Scientist: The target is chaperone modulatory protein CbpM from Alteromonadales: MADVTLYIDIEELCENENIDQEVIVEVVEYGIAAPLRGETFSEWIFDLENAYWIKKAVKLNQQLLLDWVAISMVIDLMKEKETLLQENDQLRSRLNRLL

The starting nanobody, numbered sequentially along its chain, is: QVQLQESGGGLVQAGGSLRLSCAASGHTLIGFAVGWFRQAPGKEREFVGAIRWGRGTTSYADSVKDRFTISRDNAKNTVYLEMNNLKPEDTAVYYCAARVASGLLEGIEDRVKYWGQGTQVTVSS

Backbone model:
């Protein structure tokens, strides 16, 4: 519900999370996360949701040694699951108000 | 918002060659895969091939493998389909399509975010 959008630029993301710049480029180019702004990779900034998915993708790459196509498929499924859970919660809330 | 415009369609003799272009405007294609679908009269639209914009990797349907080549020109924000050794069976409306680059490039068309208007390719015998 917050109105304030928090951003993290690529330099801060790399430093704080110890992520190589080349890895972030892979994550973006495979469509796992998208920058909010920036025409070149050095200008990219991310919102917190995309930063979360970048970190998740890096962890999958490092811990499971998955290639980026596989990671992108896993992340797509995770995103879909979160959407479905949110929809389920909303439907349960509506049902409870009718009872 | 991405807008896609195909060009280069037309009539060609069997065994001939043709190059289609798909110019993108509006936004960067980073994070997208761009490719081609085709629809012959009375048939369902089918995947032809695609390229991951950033990585440049390609994938093709078996029916066109080794005859068709997809490439991109980053400066012009354009994807090309070079069609060689054309057959009458290649006659169709060819559609440029863009989707998020995730997953396998072969795809069900319901993952496409942006479609072009299509360009007719007719291969005479």
């Amino acid at each position: 519900m917050a109105d304030v959008t928090l951003y993290i630029d690529i330099e801060e993301l790399c430093e704080n999370e110890n992520i190589d710049q080349e890895v972030i480029v892979e994550v973006v180019e495979y469509g796992i996360a998208a920058p909010l702004r920036g025409e070149t990779f050095s200008e990219w900034i991310f919102d917190l949701e995309n930063a979360y998915w970048i970190k998740k993708a890096v962890k999958l790459n490092q811990q499971l040694l998955l290639d980026w196509v596989a990671i992108s498929m896993v992340i797509d499924l995770m995103k879909e699951k979160e959407t479905l859970l949110q929809e389920n919660d909303q439907l349960r809330s509506r049902l409870n108000r009718l009872l | 918002q991405v807008q896609l415009q195909e060009s280069g369609g037309g009539l060609v003799q069997a065994g001939g060659s043709l190059r289609l272009s798909c110019a993108a405007s509006g936004h960067t294609l980073i994070g997208f895969a761009v490719g081609w679908f085709r629809q012959a009269p009375g048939k369902e639209r089918e995947f032809v091939g695609a390229i991951r914009w950033g990585r440049g990797t390609t994938s093709y349907a078996d029916s066109v493998k080794d005859r068709f080549t997809i490439s991109r020109d980053n400066a012009k924000n354009t994807v090309y389909l070079e069609m060689n050794n054309l057959k009458p069976e290649d006659t169709a409306v060819y559609y440029c399509a863009a989707r998020v680059a995730s997953g396998l490039l072969e795809g069900i068309e319901d993952r496409v975010k942006y479609w072009g208007q299509g360009t007719q390719v007719t291969v005479s015998s």

Colleague: All structures and binding effects here are computational predictions, with no experimental measurements behind them.

Scientist: How does G103A alter the way the binder recognises the target?

Colleague: Predicted recognition worsens greatly. Gly103, in the binder's CDR3 loop, hydrogen-bonds through its backbone to target Ser72, and with alanine no reliable pose emerges. Even a methyl group may crowd that helix or disfavour a bend that glycine allows. The starting design remains the running best.

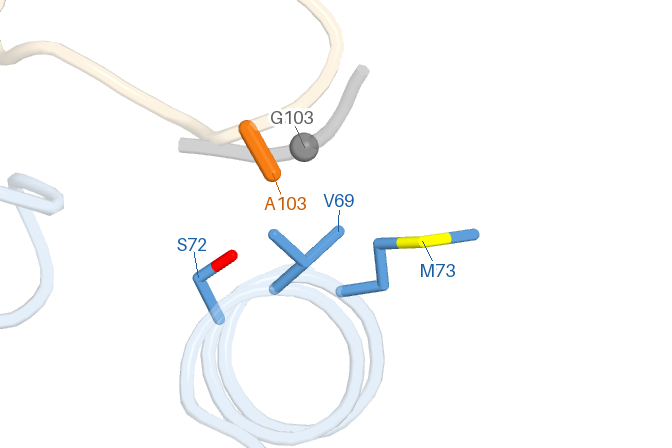
G103A near target Val69, Ser72 and Met73, with the old side chain gray, the new one orange and target residues blue. These views use one predicted model apiece and draw its polar contacts as dashes; some don't hold up in repeat predictions, and the text doesn't count them.

Scientist: Does binding get worse or better with S102M?

Colleague: Much worse, the predictions say. Ser102 in CDR3 makes a backbone-to-backbone hydrogen bond with target Tyr30 and also hydrogen-bonds to target Asp76. The variant has no dependable placement, perhaps because methionine puts a long, greasy chain where a small hydroxyl suits the acid.

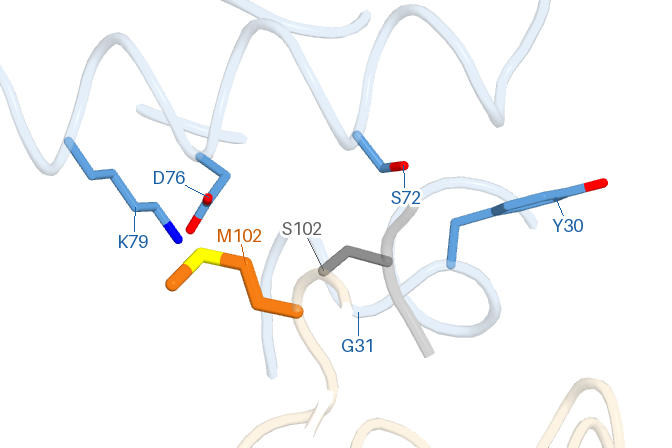
S102M near target Tyr30, Ser72 and Asp76.

Scientist: Rate G31Y with R55L as a modification to binding.

Colleague: Very harmful, by prediction. The binder's Gly31, in CDR1, only grazes target Val28, Glu29 and Gly31. Its Arg55, in CDR2, forms a salt bridge with target Glu26 and rests against target Tyr30. The pair adds a large ring and removes a charge, leaving the pose uncertain, but their effects can't be separated.

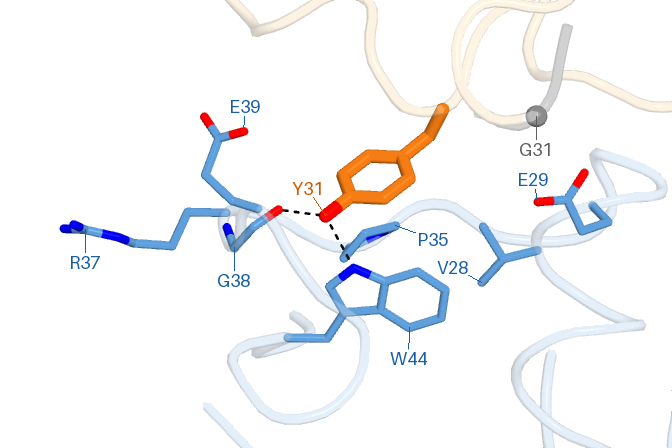
G31Y near target Val28, Glu29 and Trp44.

Scientist: Does G103L reduce how well the binder holds onto the target?

Colleague: Yes, the predicted hold is sharply reduced. No trustworthy pose remains to show the backbone bond to target Ser72. Leucine is much bulkier than alanine, so this fits the idea of a position with little room.

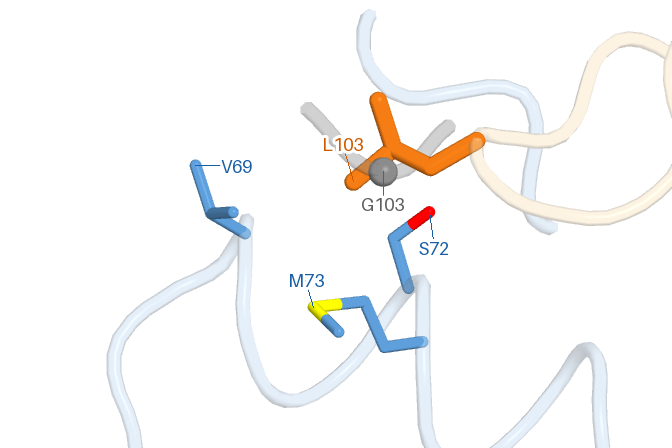
G103L near target Val69, Ser72 and Met73.

Scientist: How does G54K alter recognition?

Colleague: Modelled recognition becomes far poorer. Gly54 in CDR2 just brushes target Glu29. Lysine could in principle pair with that acid, yet the binder has no convincing placement. So slight a contact doesn't explain the loss; the loop may need glycine's flexibility.

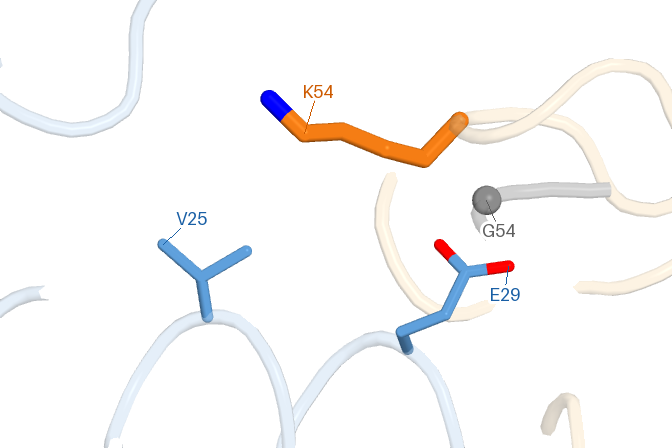
G54K near target Val25 and Glu29.

Scientist: Is binding worse or better with R55H and G103T together?

Colleague: It's expected to be far worse. Histidine is shorter than arginine and mostly uncharged, a poor match for the salt bridge to target Glu26, while threonine adds a branch beside target Ser72. The pose is unresolved. Changing Gly103 could be enough, but this step can't show that.

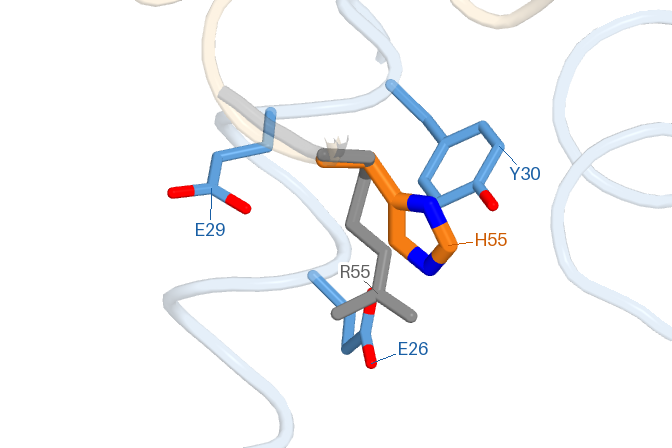
R55H, laid onto the earlier pose, near target Glu26, Glu29 and Tyr30.

Scientist: How would you rate G31T with G54R?

Colleague: Strongly harmful, according to the predictions. Both replace binder glycines that lightly touch the target around Glu29, and no credible complex results. Arginine at 54 resembles the earlier lysine, so threonine at 31 can't be judged from this pair.

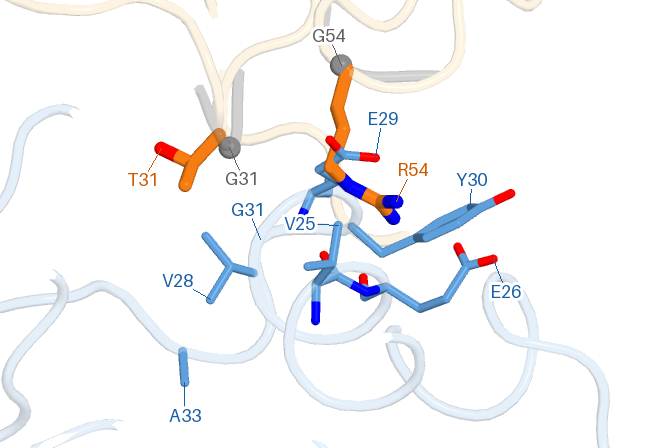
G54R and G31T, laid onto the earlier pose, near target Val28, Glu29 and Tyr30.

Scientist: Does V100Q loosen the binder's hold?

Colleague: No, the predicted hold is about the same. Val100 in CDR3 lies against Gly31 in a target loop, whereas glutamine hydrogen-bonds to that residue's backbone. Trading packing for a polar bond seems to come out even, so the starting design stays the running best.

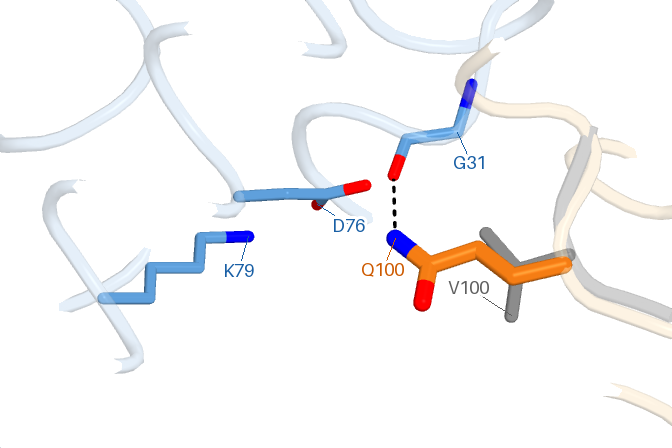
V100Q near target Gly31, Asp76 and Lys79.

Scientist: What do R52S and G103S do to recognition?

Colleague: Computed recognition worsens markedly. Arg52 in CDR2 leans on target Tyr30, and serine offers far less surface to that ring. The other serine replaces the glycine bonded to target Ser72. The binder's placement becomes unreliable, and either edit could be responsible.

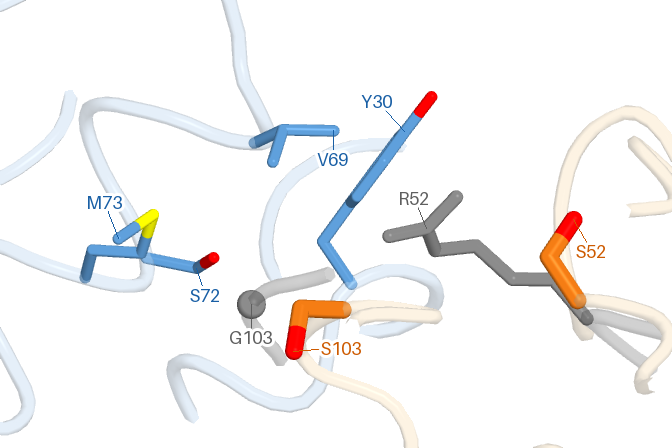
G103S and R52S, laid onto the earlier pose, near target Tyr30, Val69, Ser72 and Met73.

Scientist: Does binding get worse or better with G54H?

Colleague: Much worse, in the prediction. Glycine's light touch on target Glu29 gives way to an undetermined pose. Histidine and lysine differ in shape and usual charge, which suggests the trouble is having a sizeable side chain here at all.

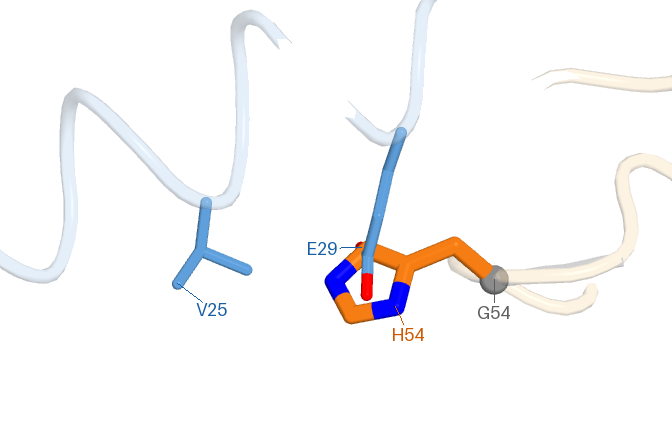
G54H, laid onto the earlier pose, near target Val25 and Glu29.

Scientist: Rate R52M for its effect on binding.

Colleague: It's predicted to be very harmful. Methionine keeps a long, flexible chain, but no dependable pose shows it taking arginine's place against target Tyr30. Arginine's flat, positive tip may be what matters, since such groups sit well on aromatic rings.

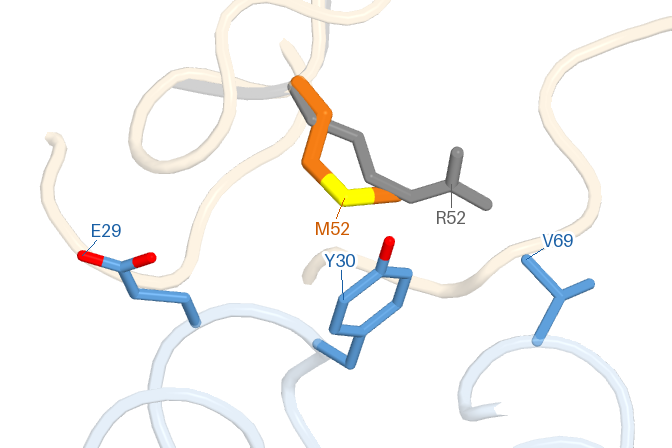
R52M, laid onto the earlier pose, near target Glu29, Tyr30 and Val69.

Scientist: Does R111L reduce the hold?

Colleague: Yes, the modelled hold is reduced, though less drastically than in the other losses so far. Arg111 in CDR3 forms a salt bridge with target Asp76. Leucine has no charge to offer that acid, which plausibly explains why the pose becomes doubtful.

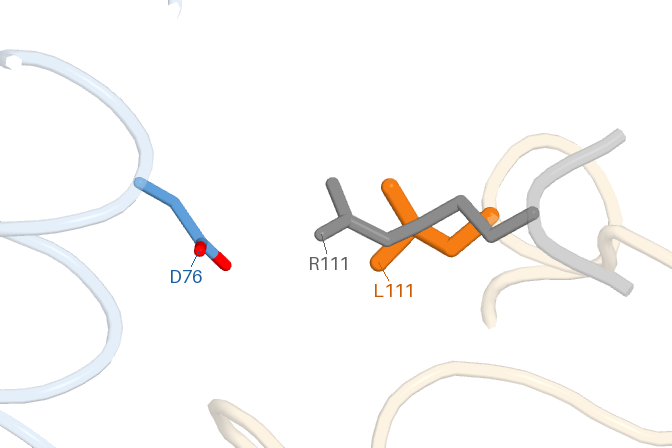
R111L near target Asp76.

Scientist: How does R52N alter recognition?

Colleague: Predicted recognition falls steeply. Asparagine is polar but short and neutral, and there's no reliable pose to show it reaching target Tyr30. Taken with methionine, this suggests that neither length nor polarity alone replaces arginine.

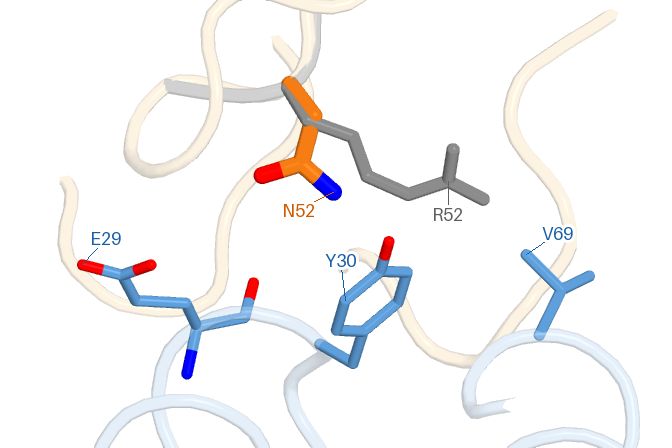
R52N, laid onto the earlier pose, near target Glu29, Tyr30 and Val69.

Scientist: Is binding worse or better with G31H and R52W?

Colleague: Far worse, as computed. Histidine adds a ring where glycine skims target Val28 and Glu29, and tryptophan replaces the arginine on target Tyr30. Aromatic rings can stack, but no convincing arrangement appears. Losing Arg52 may suffice, though neither edit is isolated.

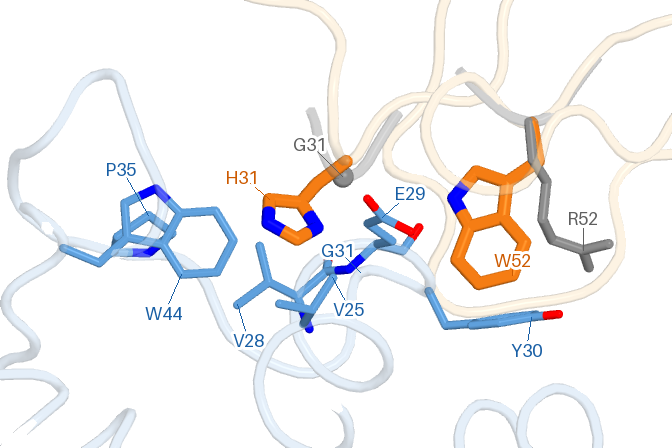
G31H and R52W, laid onto the earlier pose, near target Val28, Glu29, Tyr30 and Trp44.

Scientist: How does R55E rate?

Colleague: Severely harmful to predicted binding. The arginine that pairs with target Glu26 and lies on Tyr30 becomes an acid, and the pose is no longer trustworthy. Repulsion from target Glu26 and Glu29 is a likely reason.

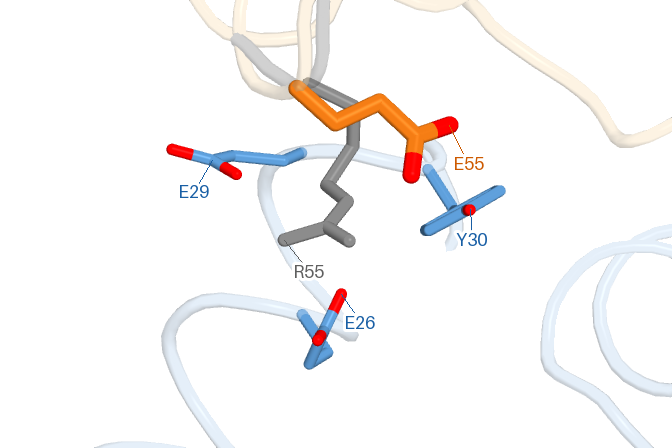
R55E, laid onto the earlier pose, near target Glu26, Glu29 and Tyr30.

Scientist: Does V100N weaken the hold?

Colleague: No, the predicted hold becomes firmer. Valine only packs against target Gly31, while asparagine both packs there and hydrogen-bonds to its backbone. Being one carbon shorter than glutamine, it apparently makes the bond while staying snug. V100N is carried forward in the running best.

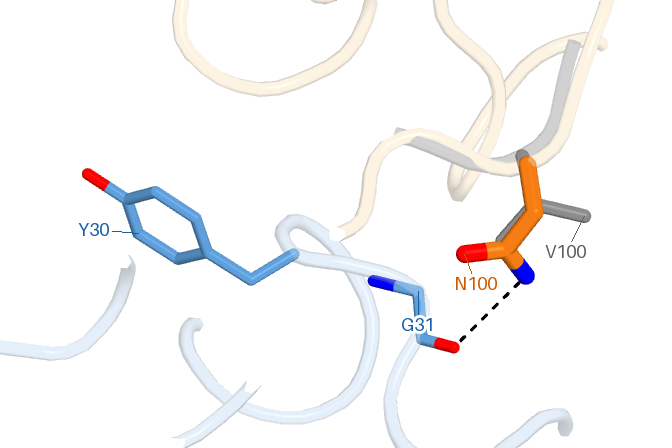
V100N near target Tyr30 and Gly31.

Scientist: On that background, how do G31D and G103H alter recognition?

Colleague: Recognition is predicted to worsen greatly. Aspartate brings negative charge to a light contact near target Glu29, and histidine adds bulk where the backbone bonds to target Ser72. With no settled pose, repulsion and crowding both remain possible. The running best keeps only V100N.

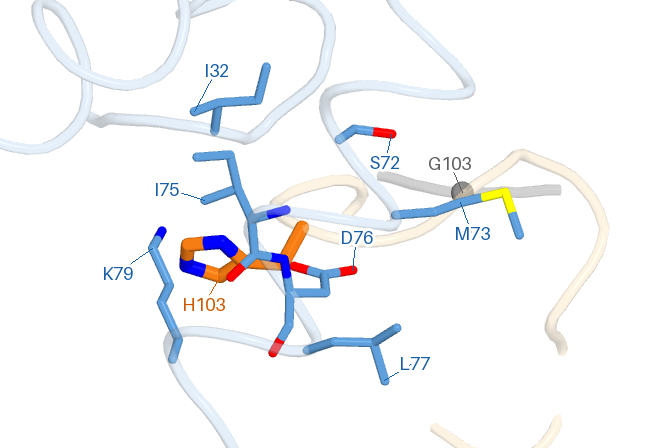
G103H, laid onto the earlier pose, near target Ser72, Met73 and Asp76.

Scientist: Does binding get worse or better with S102D and R111K?

Colleague: Much worse, by prediction. Ser102 and Arg111 both engage target Asp76, and the variant can't be placed reliably. Aspartate might repel that acid, while lysine keeps the charge but lacks arginine's forked tip. Their shares of the loss are unknown.

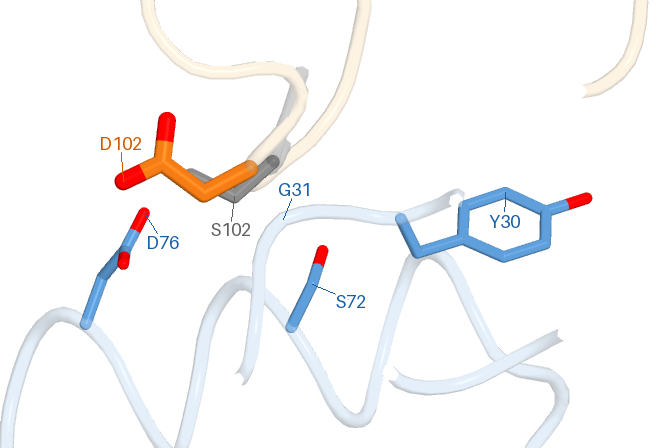
S102D, laid onto the earlier pose, near target Tyr30, Ser72 and Asp76.

Scientist: Rate G31S with R55V.

Colleague: Beneficial, the predictions say. Serine turns the binder's faint contact at 31 into packing against target Val28. In the running best, Arg55 has its salt bridge with target Glu29 and packs on Glu29 and Tyr30. Valine gives up the bridge but keeps that packing, so the charge appears dispensable in this setting. Neither edit can take the credit alone, and both are carried forward.

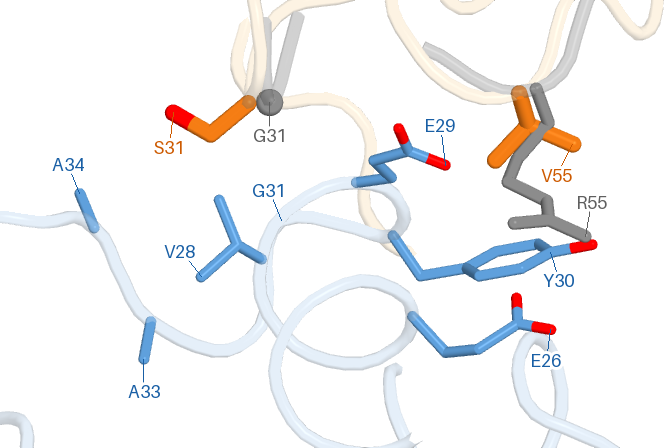
R55V and G31S near target Glu26, Val28, Glu29 and Tyr30.

Scientist: Which design is best overall?

Colleague: The one with G31S, R55V and V100N. Its predicted binding is far better than the starting design's, though confidence in the modelled interface is only moderate. Its sequence is: QVQLQESGGGLVQAGGSLRLSCAASGHTLISFAVGWFRQAPGKEREFVGAIRWGVGTTSYADSVKDRFTISRDNAKNTVYLEMNNLKPEDTAVYYCAARNASGLLEGIEDRVKYWGQGTQVTVSS

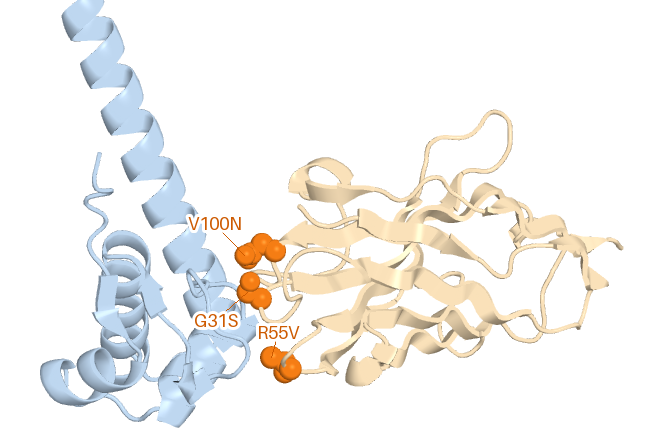
The whole final complex, with the target pale blue, the binder pale orange and side chains that differ from the start as orange spheres.

Scientist: What does this target want from a binder?

Colleague: The predictions favor close packing on the target's stretch from Val28 to Gly31, with polar anchors at its Ser72 and Asp76. Binder Arg52, Val55 and Ala101 surround target Tyr30, and binder Ile30 rests on target Val28, Glu29 and Trp44. At binder position 100, a short amide suits the target's Gly31 backbone. A small serine at 31 and a compact, nonpolar valine at 55 are favored as a pair.

They also favor keeping the binder's Ser102 for its bonds to target Tyr30 and Asp76, Arg111 for its salt bridge to Asp76, and glycine at both 54 and 103. Avoid replacing Arg52, putting an acid at 55, or adding bulk at 54, 102 or 103. Rings at 31 and acids at 31 or 102 also look unpromising, though they appear only alongside other edits.